Researcher: The target is the peptide methionine sulfoxide reductase MsrA from Thermoplasmata: MRTAEEGSLKEIYLAGGCFWGVQKAMSLLDGVVETECGYANGDPHLTPDYLLVCSGKYGYAETVKVIYDPNKADLYKILKAFFMIIDPTKLNRQGNDVGIQYRTGVYWTDDDSGKAVIDILSKLSERFDEFYTEALPLDNFTVAEEYHQKYLDRNPRGYCHISPMVMDEIGKI

The starting design is a 63-residue minibinder: MKTKRERRQRKAIRRLERKIEEEGLNLSERQMAKAFEKALEAADETEDDEELDRLLEEVLREV

Here is the predicted structure of the unmutated complex.
């Protein structure tokens, strides 16, 4: 797992449904240095793998770790892109992917990021009658199996719940 | 340095993905994950590319 390698790099963890599409979208943003698919904020007594997470019994969310250079992209830009690709009004689903592992959330590992996430999501939530995207600290994160990493780079026509038009728009931000 | 086993497993994953594309299959995330796990098992069973391809074709018939 790669952490912030330089003193200026920051990290944020994004649960947005199937992590293949979320990883692809975040990788297109200028300022994002690295992305990693994994499983977050589930039962801390387990070491999750895909099948365990897919059961829906242990509370893990499919999540993408995003390492970014704050001089090239701020957290606002990253969350703007994130909310272009998720529907925060859906409980435990995105598109056709149903289950607790597909819930949405923004998870932080430092207090300044947490304050910013809470402020941004509080303001955004005022635009909706229902808003289910979590704003929480990261409790745990386990890197997903290697074959999940960069799946859409290897398989550009593979399953993705994000439309090609939205993905093209992300690449232009 | 990647181990010999890791290189065989990566080969199996790439061959599985190529077969999926060639056949025009549109598998769900769960179907793909199951297929990946079976492909890793196939890579552990043989070092022969022809046998690997046969096992991978069988994997795809079952998903």

Where do they meet?

Modeller: The binder's second helix lies against an aromatic patch formed by target Trp20, Tyr50, Tyr102, Tyr147 and Tyr151. Its first helix pairs charges with target Glu146, Arg154 and Arg157. Every structure and outcome here comes from a computed prediction of the interface, with nothing measured in a lab.

Researcher: What comes of alanine in place of Arg30 and isoleucine in place of Met32, in the binder's second helix?

Modeller: The calculation strongly disfavors this mutant. Arg30 rests against target Cys54, and Met32 against target Trp20 and Tyr151. The mutant has no reliable placement, so lost reach at 30 and awkward branching at 32 are only possible explanations.

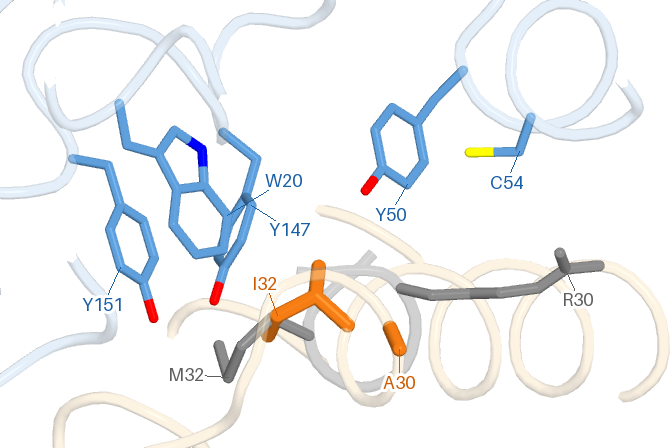
Alanine at 30 and isoleucine at 32 near target Trp20, Cys54 and Tyr151, with old side chains gray, new ones orange and target residues blue. Dashes in these pictures mark polar contacts in a single prediction; the text counts only contacts that most of the models share.

Researcher: And methionine in place of Glu29, with leucine in place of Phe36, on that helix?

Modeller: Also strongly disfavored, with no dependable pose. Glu29 nestles against target Cys18, Trp20 and Tyr50 and hydrogen-bonds to target Tyr102, a bond methionine would hardly replace. Leucine also removes the ring lying against target Tyr147 and Tyr151.

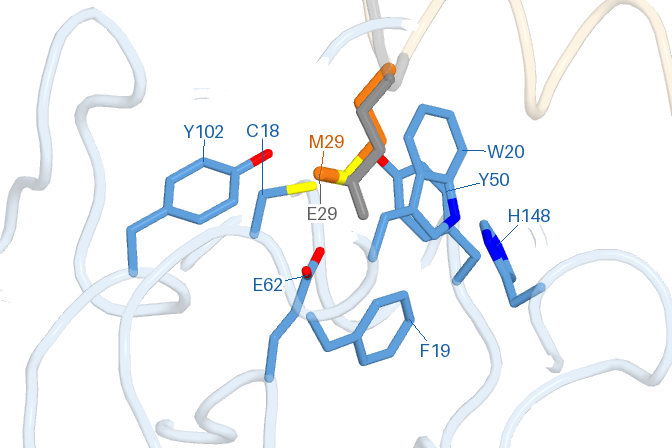
Methionine at 29, overlaid on the starting pose, among target Cys18, Trp20, Tyr50 and Tyr102.

Researcher: What about asparagine in place of Arg30, again with leucine in place of Phe36?

Modeller: It falls far below the start and cannot be placed reliably. The smaller side chains may lose contact with target Cys54, Tyr147 and Tyr151, though neither swap is isolated.

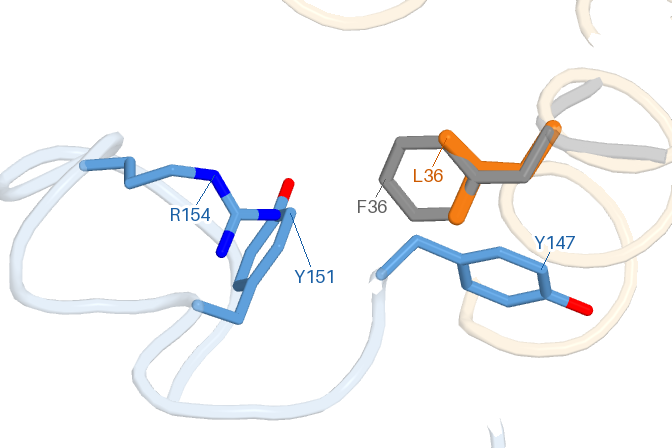
Leucine at 36, overlaid on the starting pose, beside target Tyr147 and Tyr151.

Researcher: Aspartate in place of Glu21 in the first helix, and arginine in place of Glu37 in the second?

Modeller: The calculation favors this pair, making it the current lead. Asp21 keeps the salt bridge to target Arg157. Arg37 gives up a hydrogen bond to target Tyr147 and only grazes the surface, but removing a negative charge near target Glu145 may help. Binder Glu29 also gains a hydrogen bond to target Tyr50.

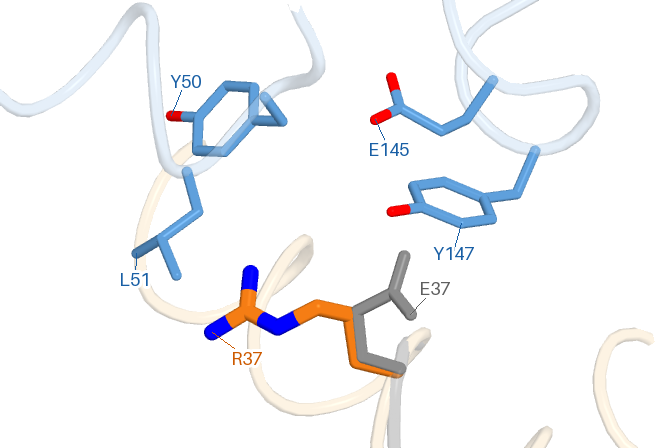
Arginine at 37 with target Tyr50, Leu51, Glu145 and Tyr147.

Researcher: On that lead, how about glutamine in place of Glu17, tryptophan in place of Asp21 and tyrosine in place of Glu29?

Modeller: That is heavily disfavored, and its position is uncertain. The two first-helix acids form salt bridges with target Arg154 and Arg157, which neutral replacements cannot do. Tyrosine may also crowd the pocket around binder Glu29.

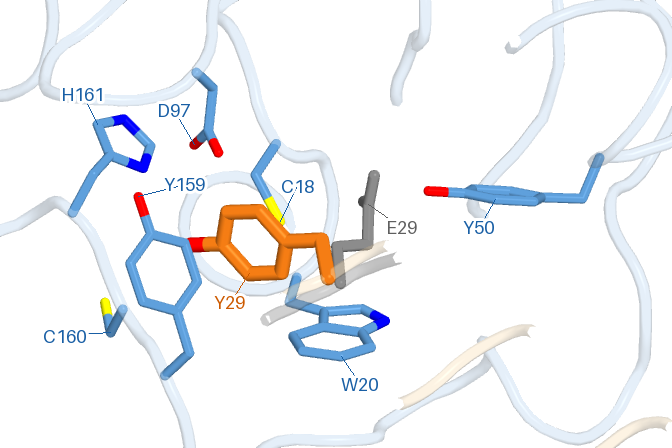
Tyrosine at 29, overlaid on the lead's pose, near target Trp20, Tyr50 and Tyr159.

Researcher: Methionine in place of Phe36, with isoleucine in place of Val59?

Modeller: The calculation goes strongly against it and settles on no pose. Phe36 contacts target Tyr147 and Tyr151, whereas Val59, in the third helix, has no lasting target contact. Either interface packing or the binder's own packing could be responsible.

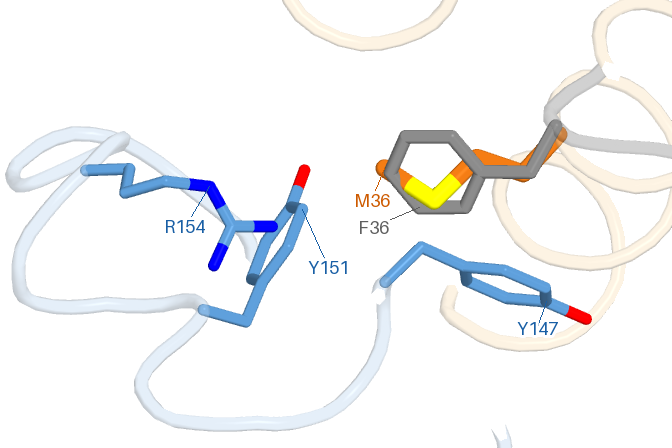
Methionine at 36 beside target Tyr147, Tyr151 and Arg154.

Researcher: Asparagine in place of both Glu17 and Phe36, plus lysine in place of Arg30?

Modeller: Strongly disfavored, without a trustworthy placement. Lysine preserves the charge beside target Cys54. The asparagines look costlier, removing the acid paired with target Arg154 and putting a small polar group where a ring meets the target's tyrosines.

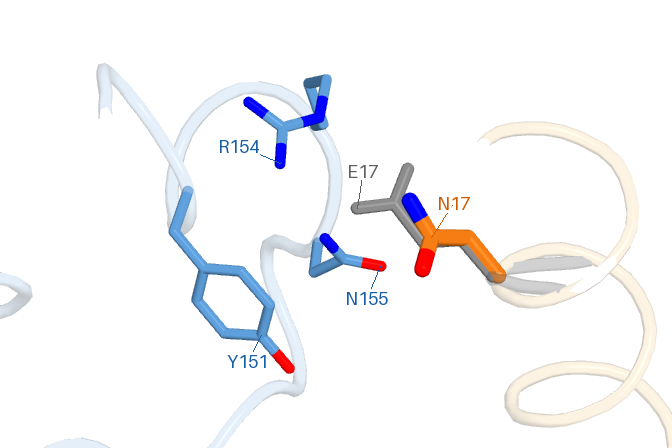
Asparagine at 17, overlaid on the lead's pose, near target Arg154 and Asn155.

Researcher: What of glutamine in place of Glu17, isoleucine in place of Glu29 and valine in place of Leu40?

Modeller: This mutant lands far behind the current lead, and its pose is unresolved. The new side chains cannot supply the salt bridge to target Arg154 or the hydrogen bonds to target Tyr50 and Tyr102. Valine may also fall short of target Tyr147, which Leu40 reaches from the second helix.

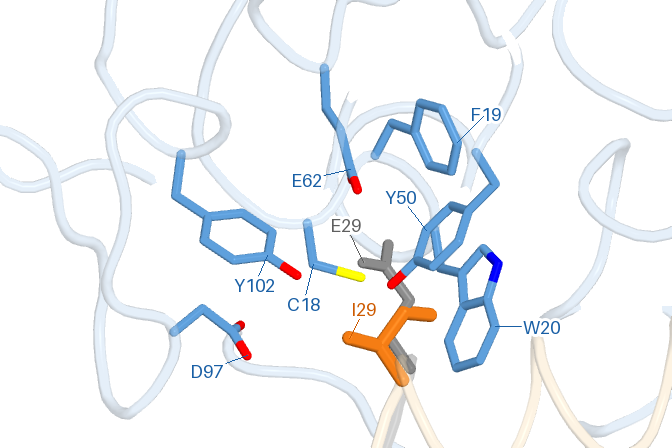
Isoleucine at 29, overlaid on the lead's pose, among target Trp20, Tyr50 and Tyr102.

Researcher: Lysine in place of Arg30, with arginine in place of Glu45?

Modeller: This one is favored, and both swaps join the current lead. Lys30 touches target Cys54 as arginine does, and position 45, late in the second helix, has no steady target contact either way. The contacts don't explain the gain.

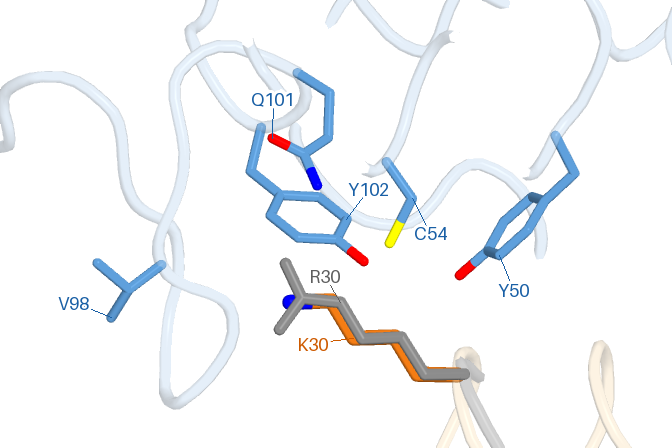
Lysine at 30 near target Tyr50, Cys54 and Tyr102.

Researcher: Asparagine in place of Ser28, leucine in place of Lys34 and aspartate in place of Glu47?

Modeller: The calculation disfavors them. Loop position 28 just brushes target Trp20 before and after, while 34 in the second helix and 47 in a loop remain without steady partners. Binder Arg37 gains contact with target Leu51, leaving the decline unexplained.

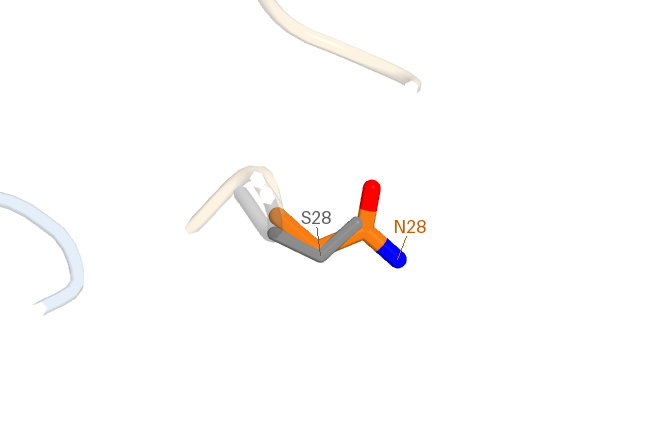
Asparagine at 28, with no target residue close enough to draw.

Researcher: Valine in place of Ile20, leucine in place of Lys34 and methionine in place of Phe36?

Modeller: Strongly favored, so all three enter the current lead. Met36 keeps target Tyr147 and Tyr151 and adds target Trp20, while binder Lys30 gains target Tyr102. Positions 20, in the first helix, and 34 have no steady target contact. Flexible methionine may fit well between the rings, but it also appears in the disfavored mutant with Ile59, so any benefit seems to depend on the surrounding sequence.

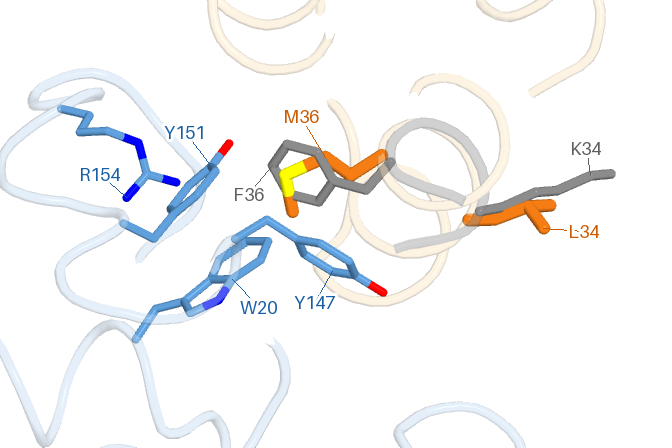
Methionine at 36 and leucine at 34, with target Trp20, Tyr147 and Tyr151.

Researcher: Glycine in place of Asp21, asparagine in place of Ser28 and histidine in place of Glu29?

Modeller: The calculation disfavors this by a wide margin. Gly21 loses the salt bridge to target Arg157, and Asn28 loses a faint touch on target Tyr159. His29 stays in the pocket and hydrogen-bonds to target Glu62, relieving a pairing of like charges, but no longer bonds to target Tyr50 and Tyr102. The losses plausibly outweigh that relief.

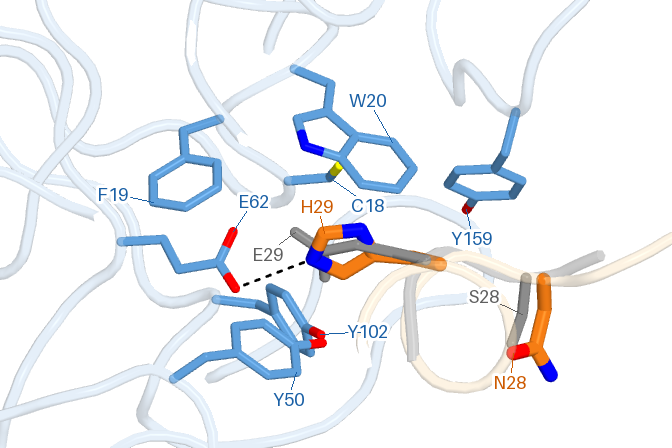
Histidine at 29 and asparagine at 28, with target Tyr50, Glu62, Tyr102 and Tyr159.

Researcher: Serine in place of Leu27, in the loop, and arginine in place of Lys30?

Modeller: Heavily disfavored, and the binder sits differently. Position 27 trades a glancing contact with target Tyr159 for packing against target Asn96, while 30 loses target Cys54 and Tyr102. Arginine reaches that cysteine in the starting design, so its length alone is an unlikely explanation.

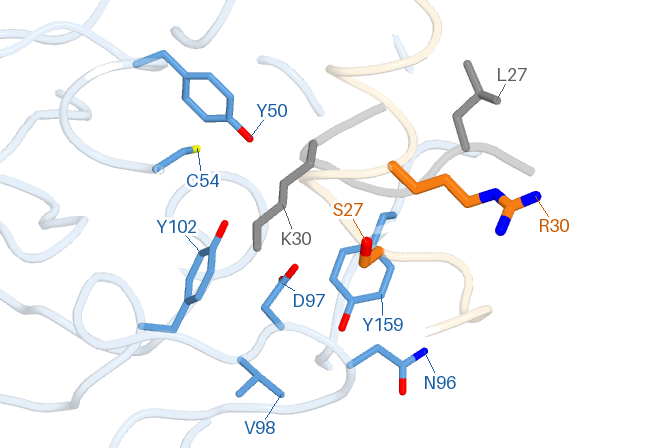
Arginine at 30 and serine at 27, with target Cys54, Asn96, Tyr102 and Tyr159.

Researcher: In the first helix, leucine in place of Arg10 and glutamate in place of Asp21?

Modeller: The pair is strongly disfavored. The salt bridges to target Glu146 and Arg157 disappear, and Leu10 meets target Tyr147 in a shifted pose. Binder Arg5 gains a bridge to target Asp49, but binder Glu29 leaves target Tyr50 and approaches the like-charged target Asp97. Since Glu21 forms its bridge in the starting design, losing Arg10 is the likelier cause.

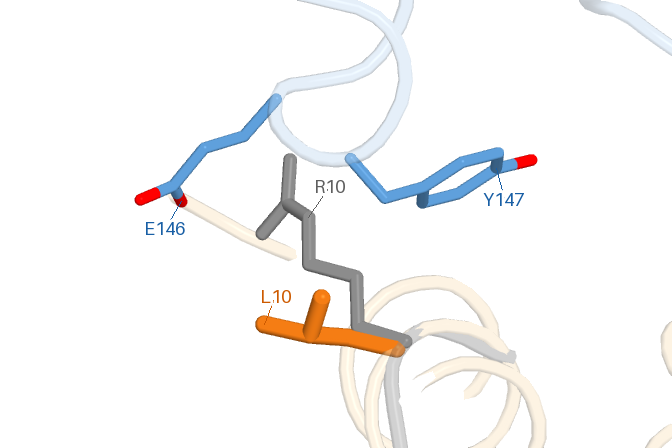
Leucine at 10 near target Glu146 and Tyr147, with the earlier binder overlaid on the new pose.

Researcher: Alanine in place of Arg10, glutamine in place of Asp21 and histidine in place of Arg37?

Modeller: Disfavored too, though less severely. Ala10 loses target Glu146, and His37 exchanges packing against target Leu51 for a light touch on target Tyr147. Gln21 replaces its salt bridge with hydrogen bonds to target Asn155 and the backbone of target Arg154, perhaps partly compensating.

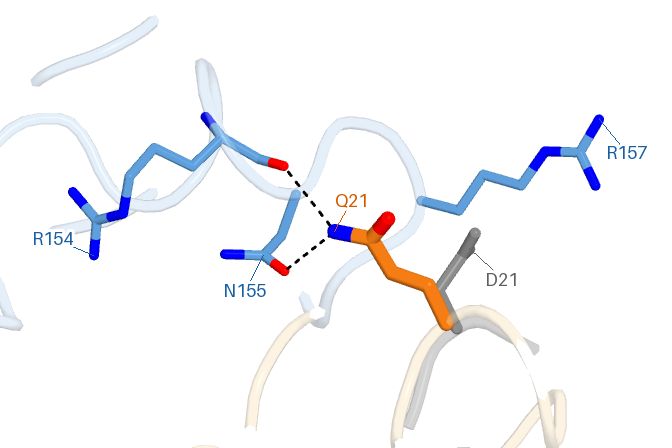
Glutamine at 21 beside target Arg154, Asn155 and Arg157.

Researcher: Lysine in place of Glu17, with leucine in place of Met32?

Modeller: The calculation much prefers the current lead and cannot place this mutant with confidence. Lysine would bring a positive charge to where Glu17 engages target Arg154 and Asn155, probably causing repulsion. Branched leucine may also fit target Trp20 and Tyr151 less well.

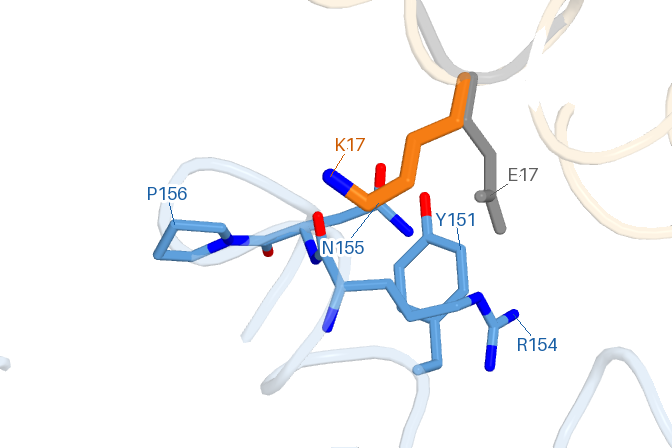
Lysine at 17, overlaid on the lead's pose, near target Arg154 and Asn155.

Researcher: Glutamate in place of Asp21, threonine in place of Ser28 and lysine in place of Met36?

Modeller: Strongly disfavored, with no clear docking. The first two swaps are conservative, near target Arg157 and Tyr159. Lysine is more suspect, since it would put a charge among target Trp20, Tyr147 and Tyr151, close to the positive target Arg154.

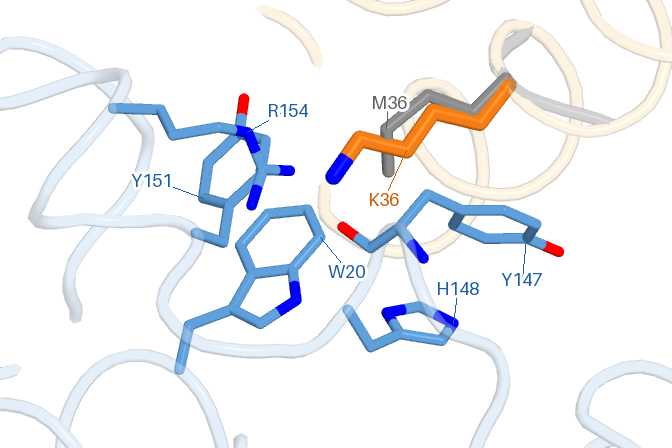
Lysine at 36, overlaid on the lead's pose, among target Trp20, Tyr147, Tyr151 and Arg154.

Researcher: Leucine in place of Ile13 and asparagine in place of Glu17?

Modeller: These first-helix swaps are sharply disfavored and leave the pose uncertain. Ile13 leans on target Tyr147, where leucine's different branching may matter. Asparagine lacks both the charge and the reach that Glu17 offers target Arg154.

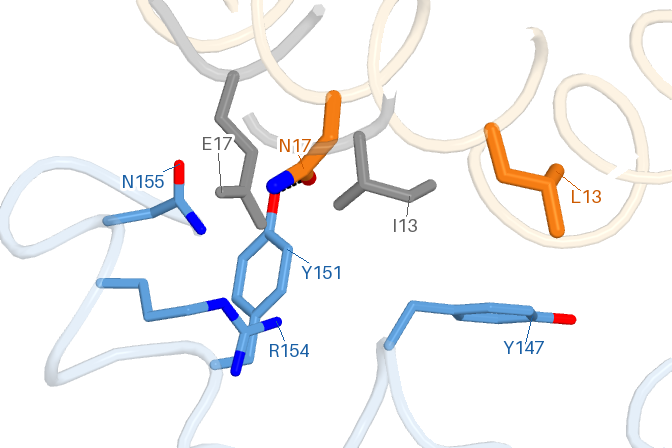
Asparagine at 17 and leucine at 13, with target Tyr147, Arg154 and Asn155.

Researcher: Asparagine in place of Ile13, and tyrosine in place of Leu40?

Modeller: The calculation strongly disfavors the pair. Both positions lose target Tyr147, perhaps because one becomes too polar and the other too bulky. The binder shifts, picking up backbone-involving hydrogen bonds with target Tyr50 and Tyr159, but its Glu29 loses the bond to target Tyr50, its Lys30 leaves target Tyr102 and its Met36 leaves target Trp20.

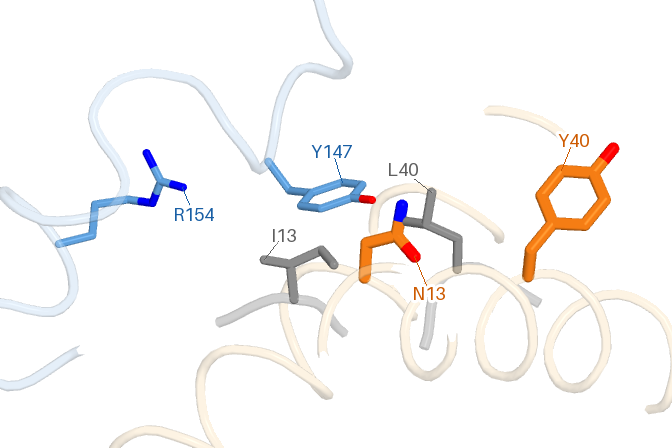
Asparagine at 13 and tyrosine at 40, with target Tyr147 and Arg154.

Researcher: Which design comes out best overall?

Modeller: The one carrying Val20, Asp21, Lys30, Leu34, Met36, Arg37 and Arg45, which is strongly favored over the start and has a confidently predicted interface: MKTKRERRQRKAIRRLERKVDEEGLNLSEKQMALAMRKALEAADRTEDDEELDRLLEEVLREV

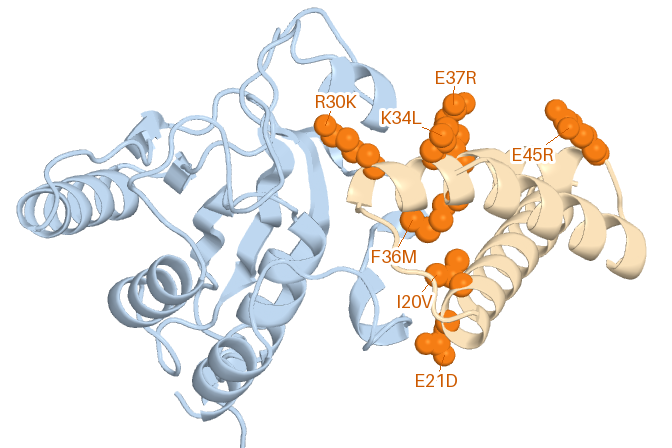
The whole final complex, with the target pale blue, the binder pale orange and side chains that differ from the start as orange spheres.

Researcher: So what does this target want from a binder?

Modeller: The swaps come in groups, so individual preferences are inferred. The predictions favor nonpolar side chains over the aromatic patch: binder Ile13 and Leu40 against target Tyr147, Ala33 against target Tyr50, and Met32 and Met36 against target Trp20 and Tyr151. Methionine at 36 is favored in the company of Val20 and Leu34.

They also favor binder Glu29 hydrogen-bonding to target Tyr50 and Tyr102, despite the nearby target Glu62. Around the patch they prefer complementary charges: arginine at 10 for target Glu146, glutamate at 17 for target Arg154 and an acid at 21 for target Arg157. The long side chains of binder Lys30 and Arg37 add packing against target Cys54 and Leu51, respectively.

The predictions go against mutants that remove those charge pairs, replace Glu29, put branched residues at 32 or leucine or a polar residue at 36, or reshape the side chains at 13 and 40.